Biochemist: The target is a RES domain-containing protein from Nocardia, and the binder is an antibody Fv.

Target: MSFRALGFLRTEMSHLHQEWDAAQIRCLARRLGYTLSETAAFGDRTDNPVQFLIGAAITHDAEAVIVPSLEHFPDGIVPAELVQVTDVITVRPERTYARRPLGEPRGAGDAN

Starting antibody: VH: QVQLQESGPGLVKPSETLSLTCTVSGFSRRGFRLHWVRQAPGKGLEWLGVIRSDESTNYNTPFTSRLTISVDTSKNQFSLKLSSVTAADTAVYYCARDRVASLSHWGQGTLVTVSS VL: EIVLTQSPDFQSVTPKEKVTITCRASQSVGNNVHWYQQKPDQSPKLLIKHASYLQSGIPSRFSGSGSGTDFTLTINSLEAEDAATYYCQQLIQYPPTFGQGTKLEIK

Co-folded model of the target and the binder:
């Protein structure tokens, strides 16, 4: 059984290289052994892309969300509510932010 | 299909160590969390602890001094050890996989009776 | 730790009727309550995740709702095979906790 992932990018952050960012997400997913369900591309009109992404991750049983970089998130950091339900993986730099439920003791999740 | 199966001795003497194995087939260990939950006969579900893909653990507070959860990566086997058992530790023991913060897959359970 | 209190502890219900089971959390858990069904001598089975998301393979007569501290599992048009004990659970804050269970019997 493969592990599912979702891709996520903001079109205003990818700008002219959106197809390249989507391709990098697909390549990273394959290399790490994920089945990529889809890549959600959000424009600047999306009011709450993080909440929509959380719902998609739950619906698809996604183990991870893969993004080009953290700047694609509204605050430039990993959303706490997203990482409670799924891993977050960046392409640039390549890094995994492990899922961390609220109140979990230190030493769990992204220790390195 | 992911399958989890608990195994171990069904009878353990008081004061000894209860030792169980959860054998996992059909899924990758990347990004996993595996929980142990128990159920005393006729009672509700009680969470014991979790082990993650980096082998870090968390244990429920009453068990922190007695419980060890570990993994043997060469065998895809997870272990639970509970020391100094009493009759209160008689229960069906389950292992369960965590997906999107819910326990999506459960083993069939194994009954452990603590009796002299 | 977060205490989950279910109501009722026990209910005997006529087939084809609607059943409602509630779960109340001692502090807010957002929508992070999950529902499990356990038939006699079987493992628990995930029915509803994150308050309202139906798990794949679960009949559509099952639904869930709620947020914050008050949650509901609903079975529309009860069937004989639904006789079981039902548990709510939160897994967002450590330690994870379960409700005490609701035993459902069919008349």
């Amino acid at each position: 059984m493969s592990f599912r992932a979702l891709g996520f990018l903001r079109t205003e952050m990818s700008h002219l290289h959106q197809e390249w960012d989507a391709a990098q997400i697909r390549c990273l997913a394959r290399r790490l052994g994920y089945t990529l369900s889809e890549t959600a591309a959000f424009g600047d009109r999306t009011d709450n892309p993080v909440q929509f992404l959380i719902g998609a991750a739950i619906t698809h049983d996604a183990e991870a969300v893969i993004v080009p970089s953290l700047e694609h998130f509204p605050d430039g950091i990993v959303p706490a509510e997203l990482v409670q339900v799924t891993d977050v993986i960046t392409v640039r730099p390549e890094r995994t932010y492990a899922r961390r439920p609220l109140g979990e003791p230190r030493g769990a999740g992204d220790a390195n | 299909q992911v399958q989890l199966q608990e195994s171990g001795p069904g009878l353990v003497k008081p004061s000894e160590t209860l030792s169980l194995t959860c054998t996992v087939s059909g899924f990758s260990r990347r990004g996993f969390r595996l929980h142990w939950v128990r159920q005393a006969p006729g009672k509700g579900l009680e969470w014991l602890g979790v082990i993650r893909s980096d082998e870090s653990t968390n244990y429920n507070t009453p068990f922190t001094s007695r419980l060890t959860i570990s993994v043997d990566t060469s065998k895809n086997q997870f272990s639970l050890k509970l020391s100094s058992v009493t009759a209160a530790d008689t229960a069906v023991y389950y292992c369960a996989r965590d997906r999107v913060a819910s326990l999506s897959h459960w083993g069939q359970g194994t009954l452990v009776t603590v009796s002299s | 730790e977060i205490v989950l209190t279910q109501s009722p502890d026990f209910q005997s219900v006529t087939p084809k009727e609607k059943v409602t089971i509630t779960c109340r959390a001692s502090q807010s858990v957002g929508n992070n309550v999950h529902w499990y069904q356990q038939k006699p001598d079987q493992s628990p089975k995930l029915l509803i995740k994150h308050a309202s998301y139906l798990q794949s393979g679960i009949p559509s007569r099952f639904s869930g709702s709620g947020s914050g501290t008050d949650f509901t599992l609903t079975i529309n048009s009860l069937e004989a095979e639904d006789a079981a004990t039902y548990y709510c659970q939160q897994l967002i804050q450590y330690p994870p906790t379960f409700g005490q269970g609701t035993k459902l019997e069919i008349k």

Where is the site?

Structural biologist: It spans target loops around Phe3, Tyr34, Asp61 and Glu63, helical residues including Ile58 and Val85, and a loop from Arg99 to Pro105. All structures and outcomes here are computed predictions, not measurements. Numbering is sequential along each chain, without an antibody scheme. Each candidate is compared with the parent sequence, the best design so far.

Biochemist: What does heavy Arg30→Trp + light His50→Val do?

Structural biologist: It ranks far lower. In the parent, heavy Arg30 in CDR-H1 lies against target Leu32 and Tyr34 and hydrogen-bonds to the Leu32 backbone, while light His50 in CDR-L2 touches target Ile58. The candidate cannot be placed reliably, and neither substitution can be blamed alone.

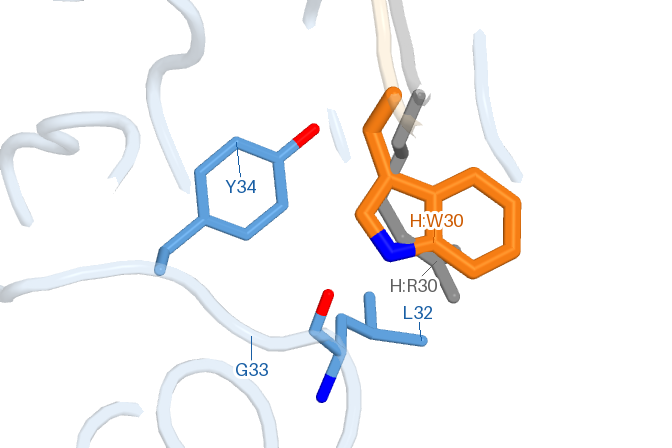
Heavy Arg30→Trp is overlaid on the parent's pose, with the old side chain gray, the new one orange, and target Leu32, Gly33 and Tyr34 blue. In every panel, a dashed line is a polar contact in that particular model; the text counts only contacts that most of the models share.

Biochemist: And heavy Val100→Thr + Ala101→Leu, in CDR-H3?

Structural biologist: Predicted binding is much weaker. Heavy Val100 originally rests on target Asp61, and heavy Ala101 grazes target Gln84, Val85 and Arg99. Added polarity or bulk may fit poorly here, but the new geometry is uncertain.

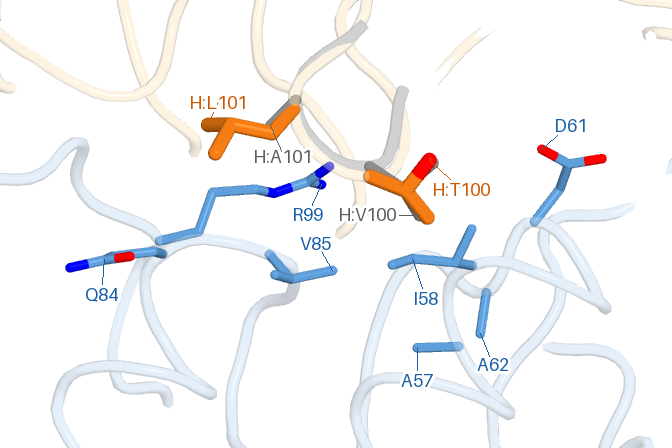
Heavy Val100→Thr + Ala101→Leu is shown with target Asp61, Gln84, Val85 and Arg99.

Biochemist: What about heavy Asp98→Met + Val100→Ile?

Structural biologist: That is computed to be strongly unfavorable. Neutral methionine cannot keep heavy Asp98's salt bridge to target Arg99, and isoleucine adds bulk beside target Asp61. Either could matter, and there is no dependable pose to consult.

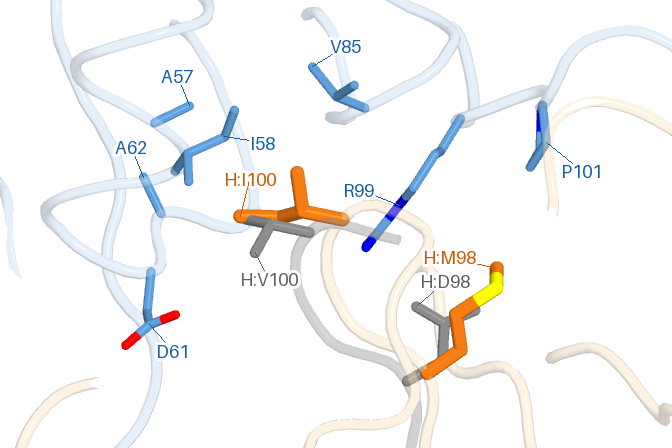
Heavy Asp98→Met + Val100→Ile appears with target Ile58, Asp61 and Arg99.

Biochemist: Heavy Arg97→Ser?

Structural biologist: It is predicted to bind far worse. This CDR-H3 arginine leans on target Phe3 and forms a salt bridge with target Glu63. The candidate's placement is unresolved, but serine probably lacks the reach and charge for either role.

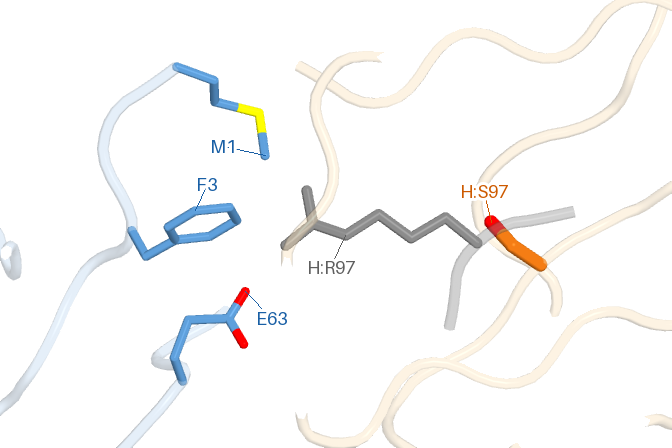
Heavy Arg97→Ser is shown with target Met1, Phe3 and Glu63.

Biochemist: How does heavy Ala101→Val fare?

Structural biologist: It ranks lower. Valine presses against target Val85 and Arg99, which alanine only brushes. More contact does not help, suggesting that this space suits a small side chain.

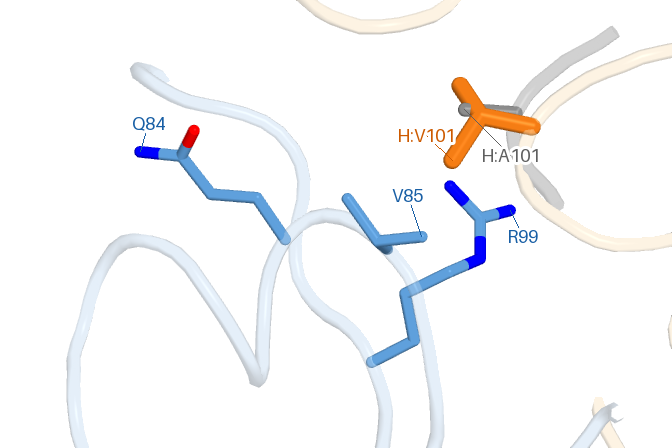
Heavy Ala101→Val appears with target Gln84, Val85 and Arg99.

Biochemist: And heavy Arg99→Tyr + light Ile92→Leu?

Structural biologist: The modelled interaction gets much weaker. In the parent, heavy Arg99 pairs with target Glu63 and hydrogen-bonds to the target Asp61 backbone. Light Ile92 in CDR-L3 touches target Gln84 and shares a backbone hydrogen bond with target Leu102. No trustworthy pose shows which contacts survive.

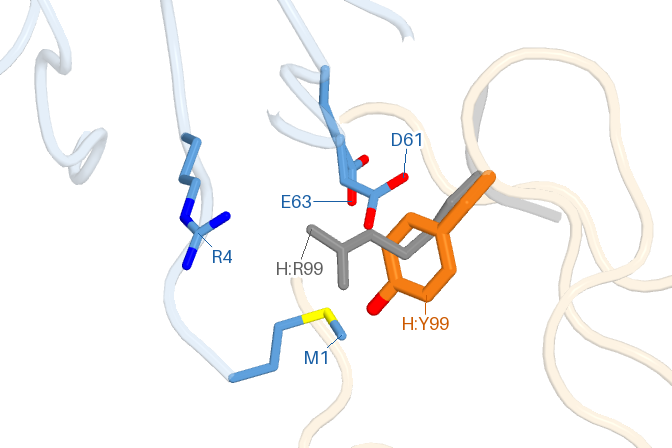
Heavy Arg99→Tyr is shown with target Arg4, Asp61 and Glu63.

Biochemist: What about heavy Asp98→Glu + light Ile92→Thr?

Structural biologist: This ranks higher and becomes the parent sequence. The longer acid keeps the salt bridge to target Arg99. Threonine retains the backbone bond to target Leu102 but loses the packing against Gln84, while light Tyr94 gains contact with target Pro105. The credit cannot be divided between the substitutions.

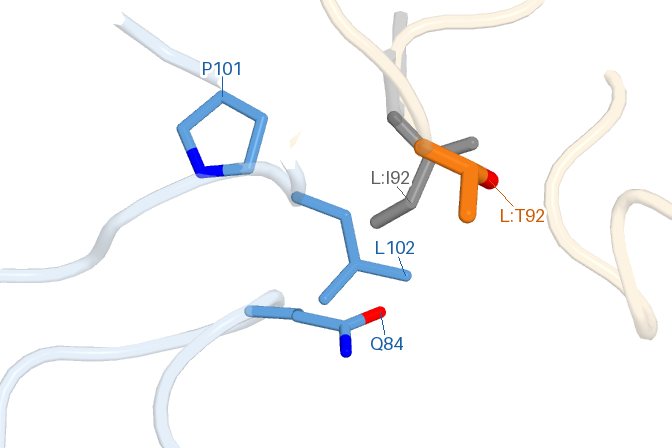
Light Ile92→Thr appears with target Gln84, Pro101 and Leu102.

Biochemist: Light Gln93→Leu, next door?

Structural biologist: Predicted binding is stronger, and the substitution is carried forward. Glutamine hardly reaches target Leu102, whereas leucine settles against it, plausibly a better hydrophobic match. Heavy Arg33 also picks up contact with target Pro101.

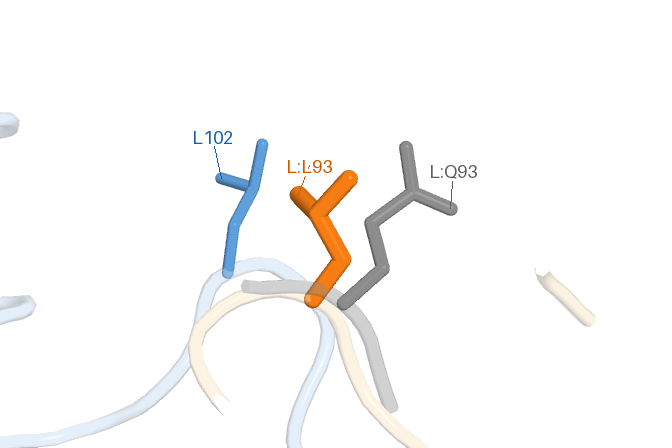
Light Gln93→Leu is shown with target Leu102.

Biochemist: What does heavy Arg99→Lys do?

Structural biologist: It ranks about the same, so the parent keeps arginine. Lysine still touches target Glu63 but gives up the salt bridge and the contact with target Asp61. It also avoids arginine's close approach to the like-charged target Arg4, which may offset those losses.

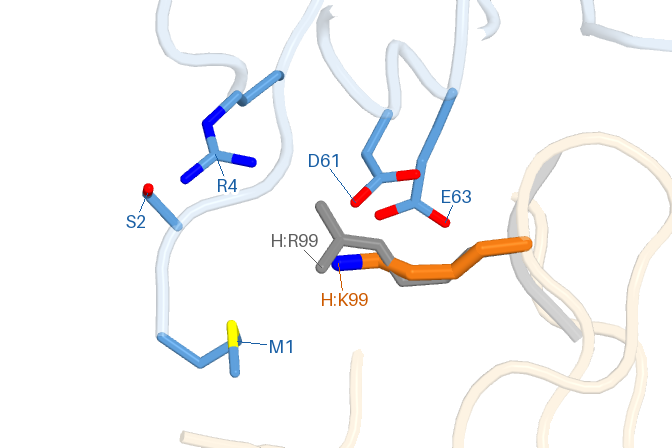
Heavy Arg99→Lys appears with target Arg4, Asp61 and Glu63.

Biochemist: And heavy Ser28→Leu + light Ala51→Thr?

Structural biologist: The pair is computed to be favorable, and both join the parent sequence. Heavy Ser28's contact with target Phe3 disappears, and neither new residue touches the target consistently. However, heavy Arg29 now meets target Phe3 and hydrogen-bonds to the target Gly33 backbone, while heavy Arg30 hydrogen-bonds to target Tyr34. The benefit may be indirect, through the shape of CDR-H1.

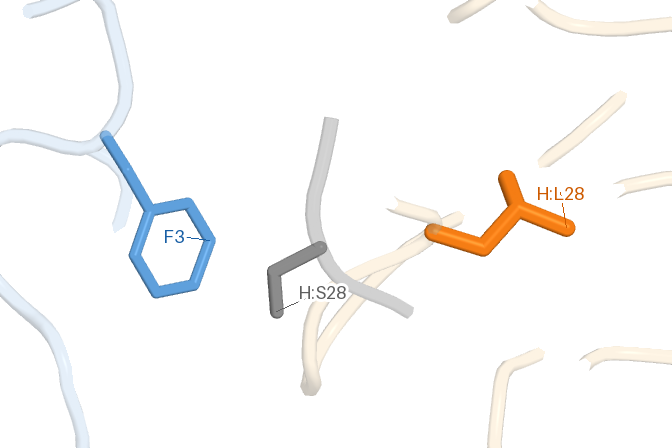
Heavy Ser28→Leu is shown with target Phe3.

Biochemist: How about heavy Arg29→Met + Arg52→Asp?

Structural biologist: It is predicted to bind worse. Methionine loses the bond to target Gly33 and only skims Phe3. In CDR-H2, aspartate trades arginine's salt bridge with target Glu104 for one with target Arg100, but sits near Glu104, where repulsion is likely. Either substitution could be responsible.

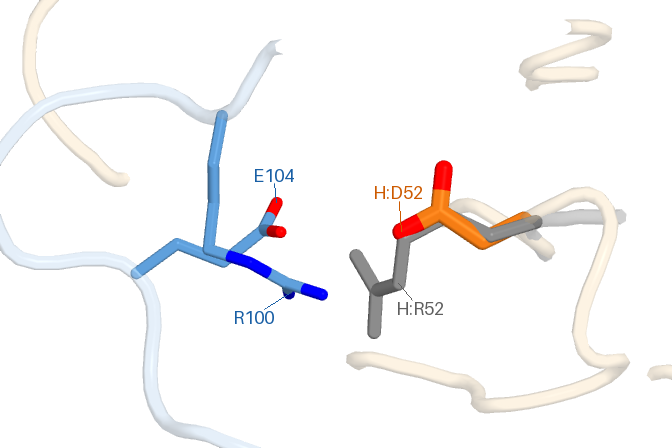
Heavy Arg52→Asp appears with target Arg100 and Glu104.

Biochemist: And heavy Arg33→Leu + Arg52→Asp?

Structural biologist: That ranks far lower. Both arginines form salt bridges with target Glu104 in the parent, and both bridges vanish. Leucine still touches target Arg99 but loses the hydrogen bond to its backbone, aspartate finds no lasting partner, and the antibody shifts. Removing both positive charges around target Glu104 is a plausible cause.

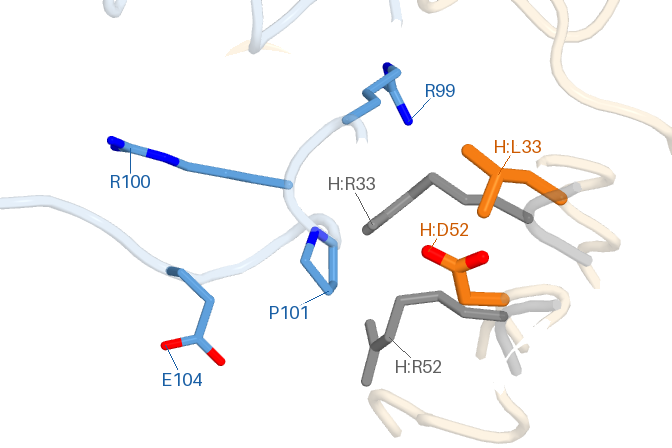
Heavy Arg33→Leu + Arg52→Asp is shown with target Arg99, Arg100, Pro101 and Glu104.

Biochemist: Heavy Arg99→Phe + light Tyr53→His?

Structural biologist: The modelled interaction gets weaker. Phenylalanine touches target Glu63, but arginine's salt bridge there is gone, along with its hydrogen bonds to the target Ser2 and Asp61 backbones. In CDR-L2, histidine keeps tyrosine's contact with target Ile58. That points toward the heavy substitution without isolating it.

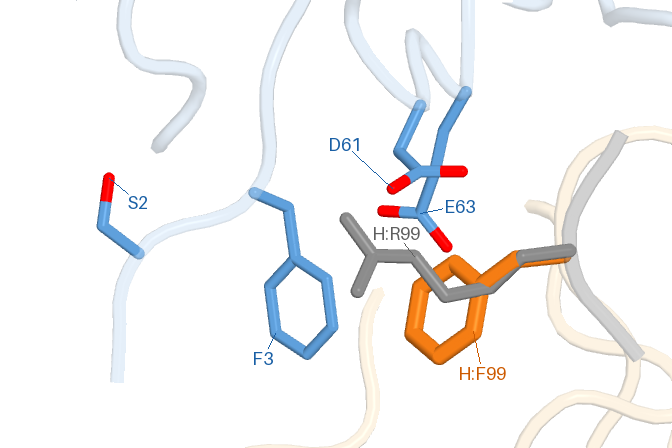
Heavy Arg99→Phe appears with target Ser2, Asp61 and Glu63.

Biochemist: What about heavy Arg52→Gly + light Tyr94→Val?

Structural biologist: Predicted binding is far weaker. Glycine removes a salt bridge to target Glu104. Light Tyr94 lies along target Gly103, Glu104 and Pro105 and shares a backbone hydrogen bond with Leu102, whereas valine keeps only the Glu104 contact. Both chains thus lose contacts with the same target loop.

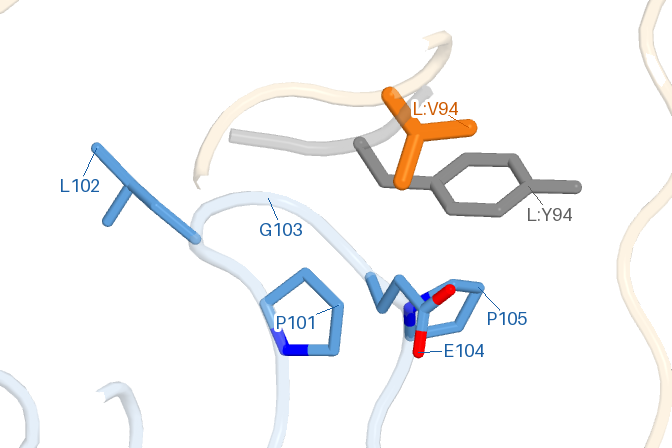
Light Tyr94→Val is shown with target Pro101 through Pro105.

Biochemist: And light Tyr94→Arg alone?

Structural biologist: It is computed to be strongly unfavorable. Despite its complementary charge, arginine scarcely meets target Glu104, and tyrosine's packing and backbone bond are lost. The flat ring probably suits this stretch of target loop better than a flexible charged chain.

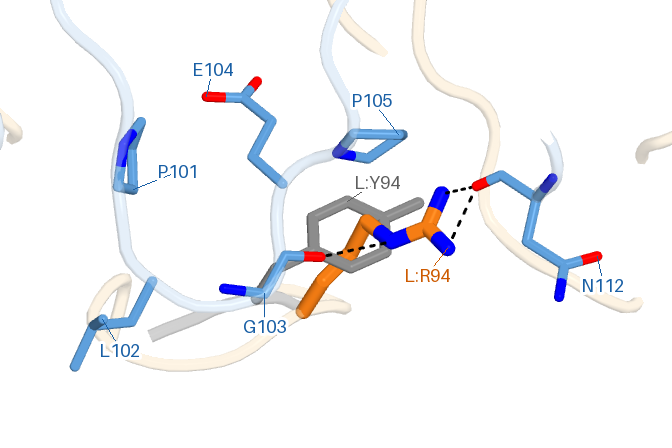
Light Tyr94→Arg appears with target Pro101 through Pro105 and Asn112.

Biochemist: How does heavy Val50→Ile + light Thr92→Leu fare?

Structural biologist: It ranks lower. Isoleucine in CDR-H2 loses valine's marginal contact with target Glu104. Leucine keeps the backbone bond to target Leu102 and rests against that residue instead of target Gln84, which threonine touches in this parent. Farther away, heavy Arg30 leaves target Phe3 and Tyr34, while contacts form with target Met1 and Ser2. These mixed changes offer no clear explanation.

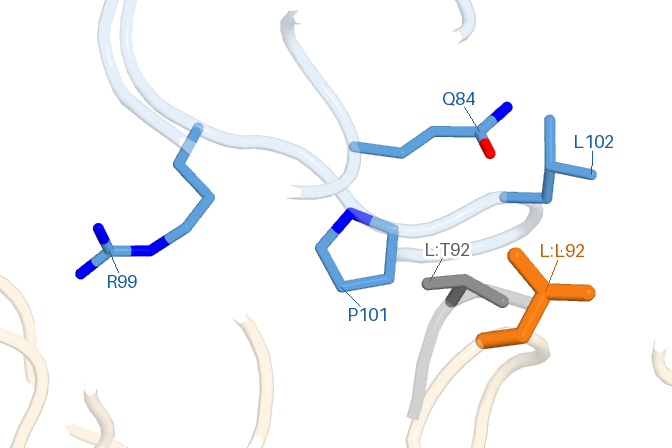
Light Thr92→Leu is shown with target Gln84, Pro101 and Leu102.

Biochemist: What about heavy Arg30→Trp alone?

Structural biologist: It is predicted to bind worse. Tryptophan still lies against target Leu32 and Tyr34, but lacks arginine's contact with target Phe3 and its hydrogen bonds to Tyr34 and Thr96. Aromatic bulk apparently cannot replace those interactions.

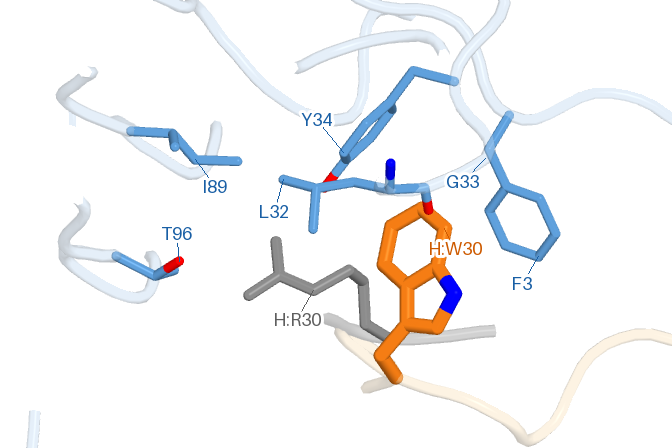
Heavy Arg30→Trp appears with target Phe3, Leu32, Tyr34 and Thr96.

Biochemist: Which design ranks highest overall?

Structural biologist: The one carrying heavy Ser28→Leu + Asp98→Glu and light Ala51→Thr + Ile92→Thr + Gln93→Leu. It is predicted to bind far better than the start, with a confidently modelled interface.

Its sequence: VH: QVQLQESGPGLVKPSETLSLTCTVSGFLRRGFRLHWVRQAPGKGLEWLGVIRSDESTNYNTPFTSRLTISVDTSKNQFSLKLSSVTAADTAVYYCARERVASLSHWGQGTLVTVSS VL: EIVLTQSPDFQSVTPKEKVTITCRASQSVGNNVHWYQQKPDQSPKLLIKHTSYLQSGIPSRFSGSGSGTDFTLTINSLEAEDAATYYCQQLTLYPPTFGQGTKLEIK

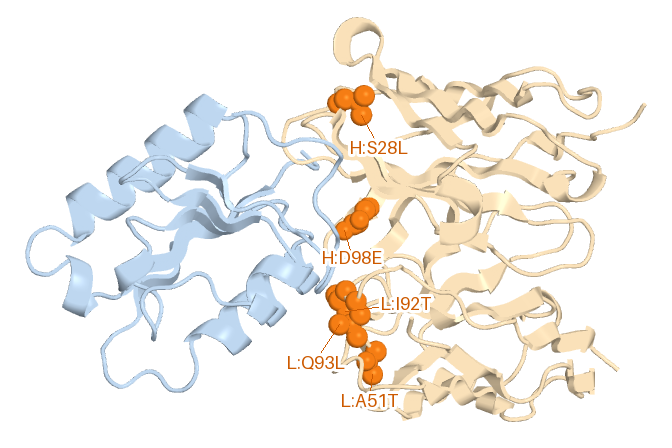
The whole final complex shows the target in pale blue and the antibody in pale orange, with side chains that differ from the start as orange spheres.

Biochemist: So what does this target want from a binder?

Structural biologist: The predictions favor matched charges: heavy Arg33 and Arg52 at target Glu104, heavy Arg97 at target Glu63, arginine or lysine at heavy position 99, and an acid at heavy position 98 facing target Arg99. They also favor long hydrogen-bond donors, heavy Arg29 and Arg30, near target Gly33 and Tyr34.

On the light chain, they favor hydrophobic Leu93 and aromatic Tyr94 along target Leu102 to Pro105. Light Lys49, His50 and Tyr53 cover target Ile58, though their individual contributions are untested.

The predictions argue against removing those charges, enlarging heavy Ala101 or giving up the light Tyr94 ring. The evidence is clearest at heavy positions 30, 97 and 101 and light positions 93 and 94, where single substitutions change the ranking.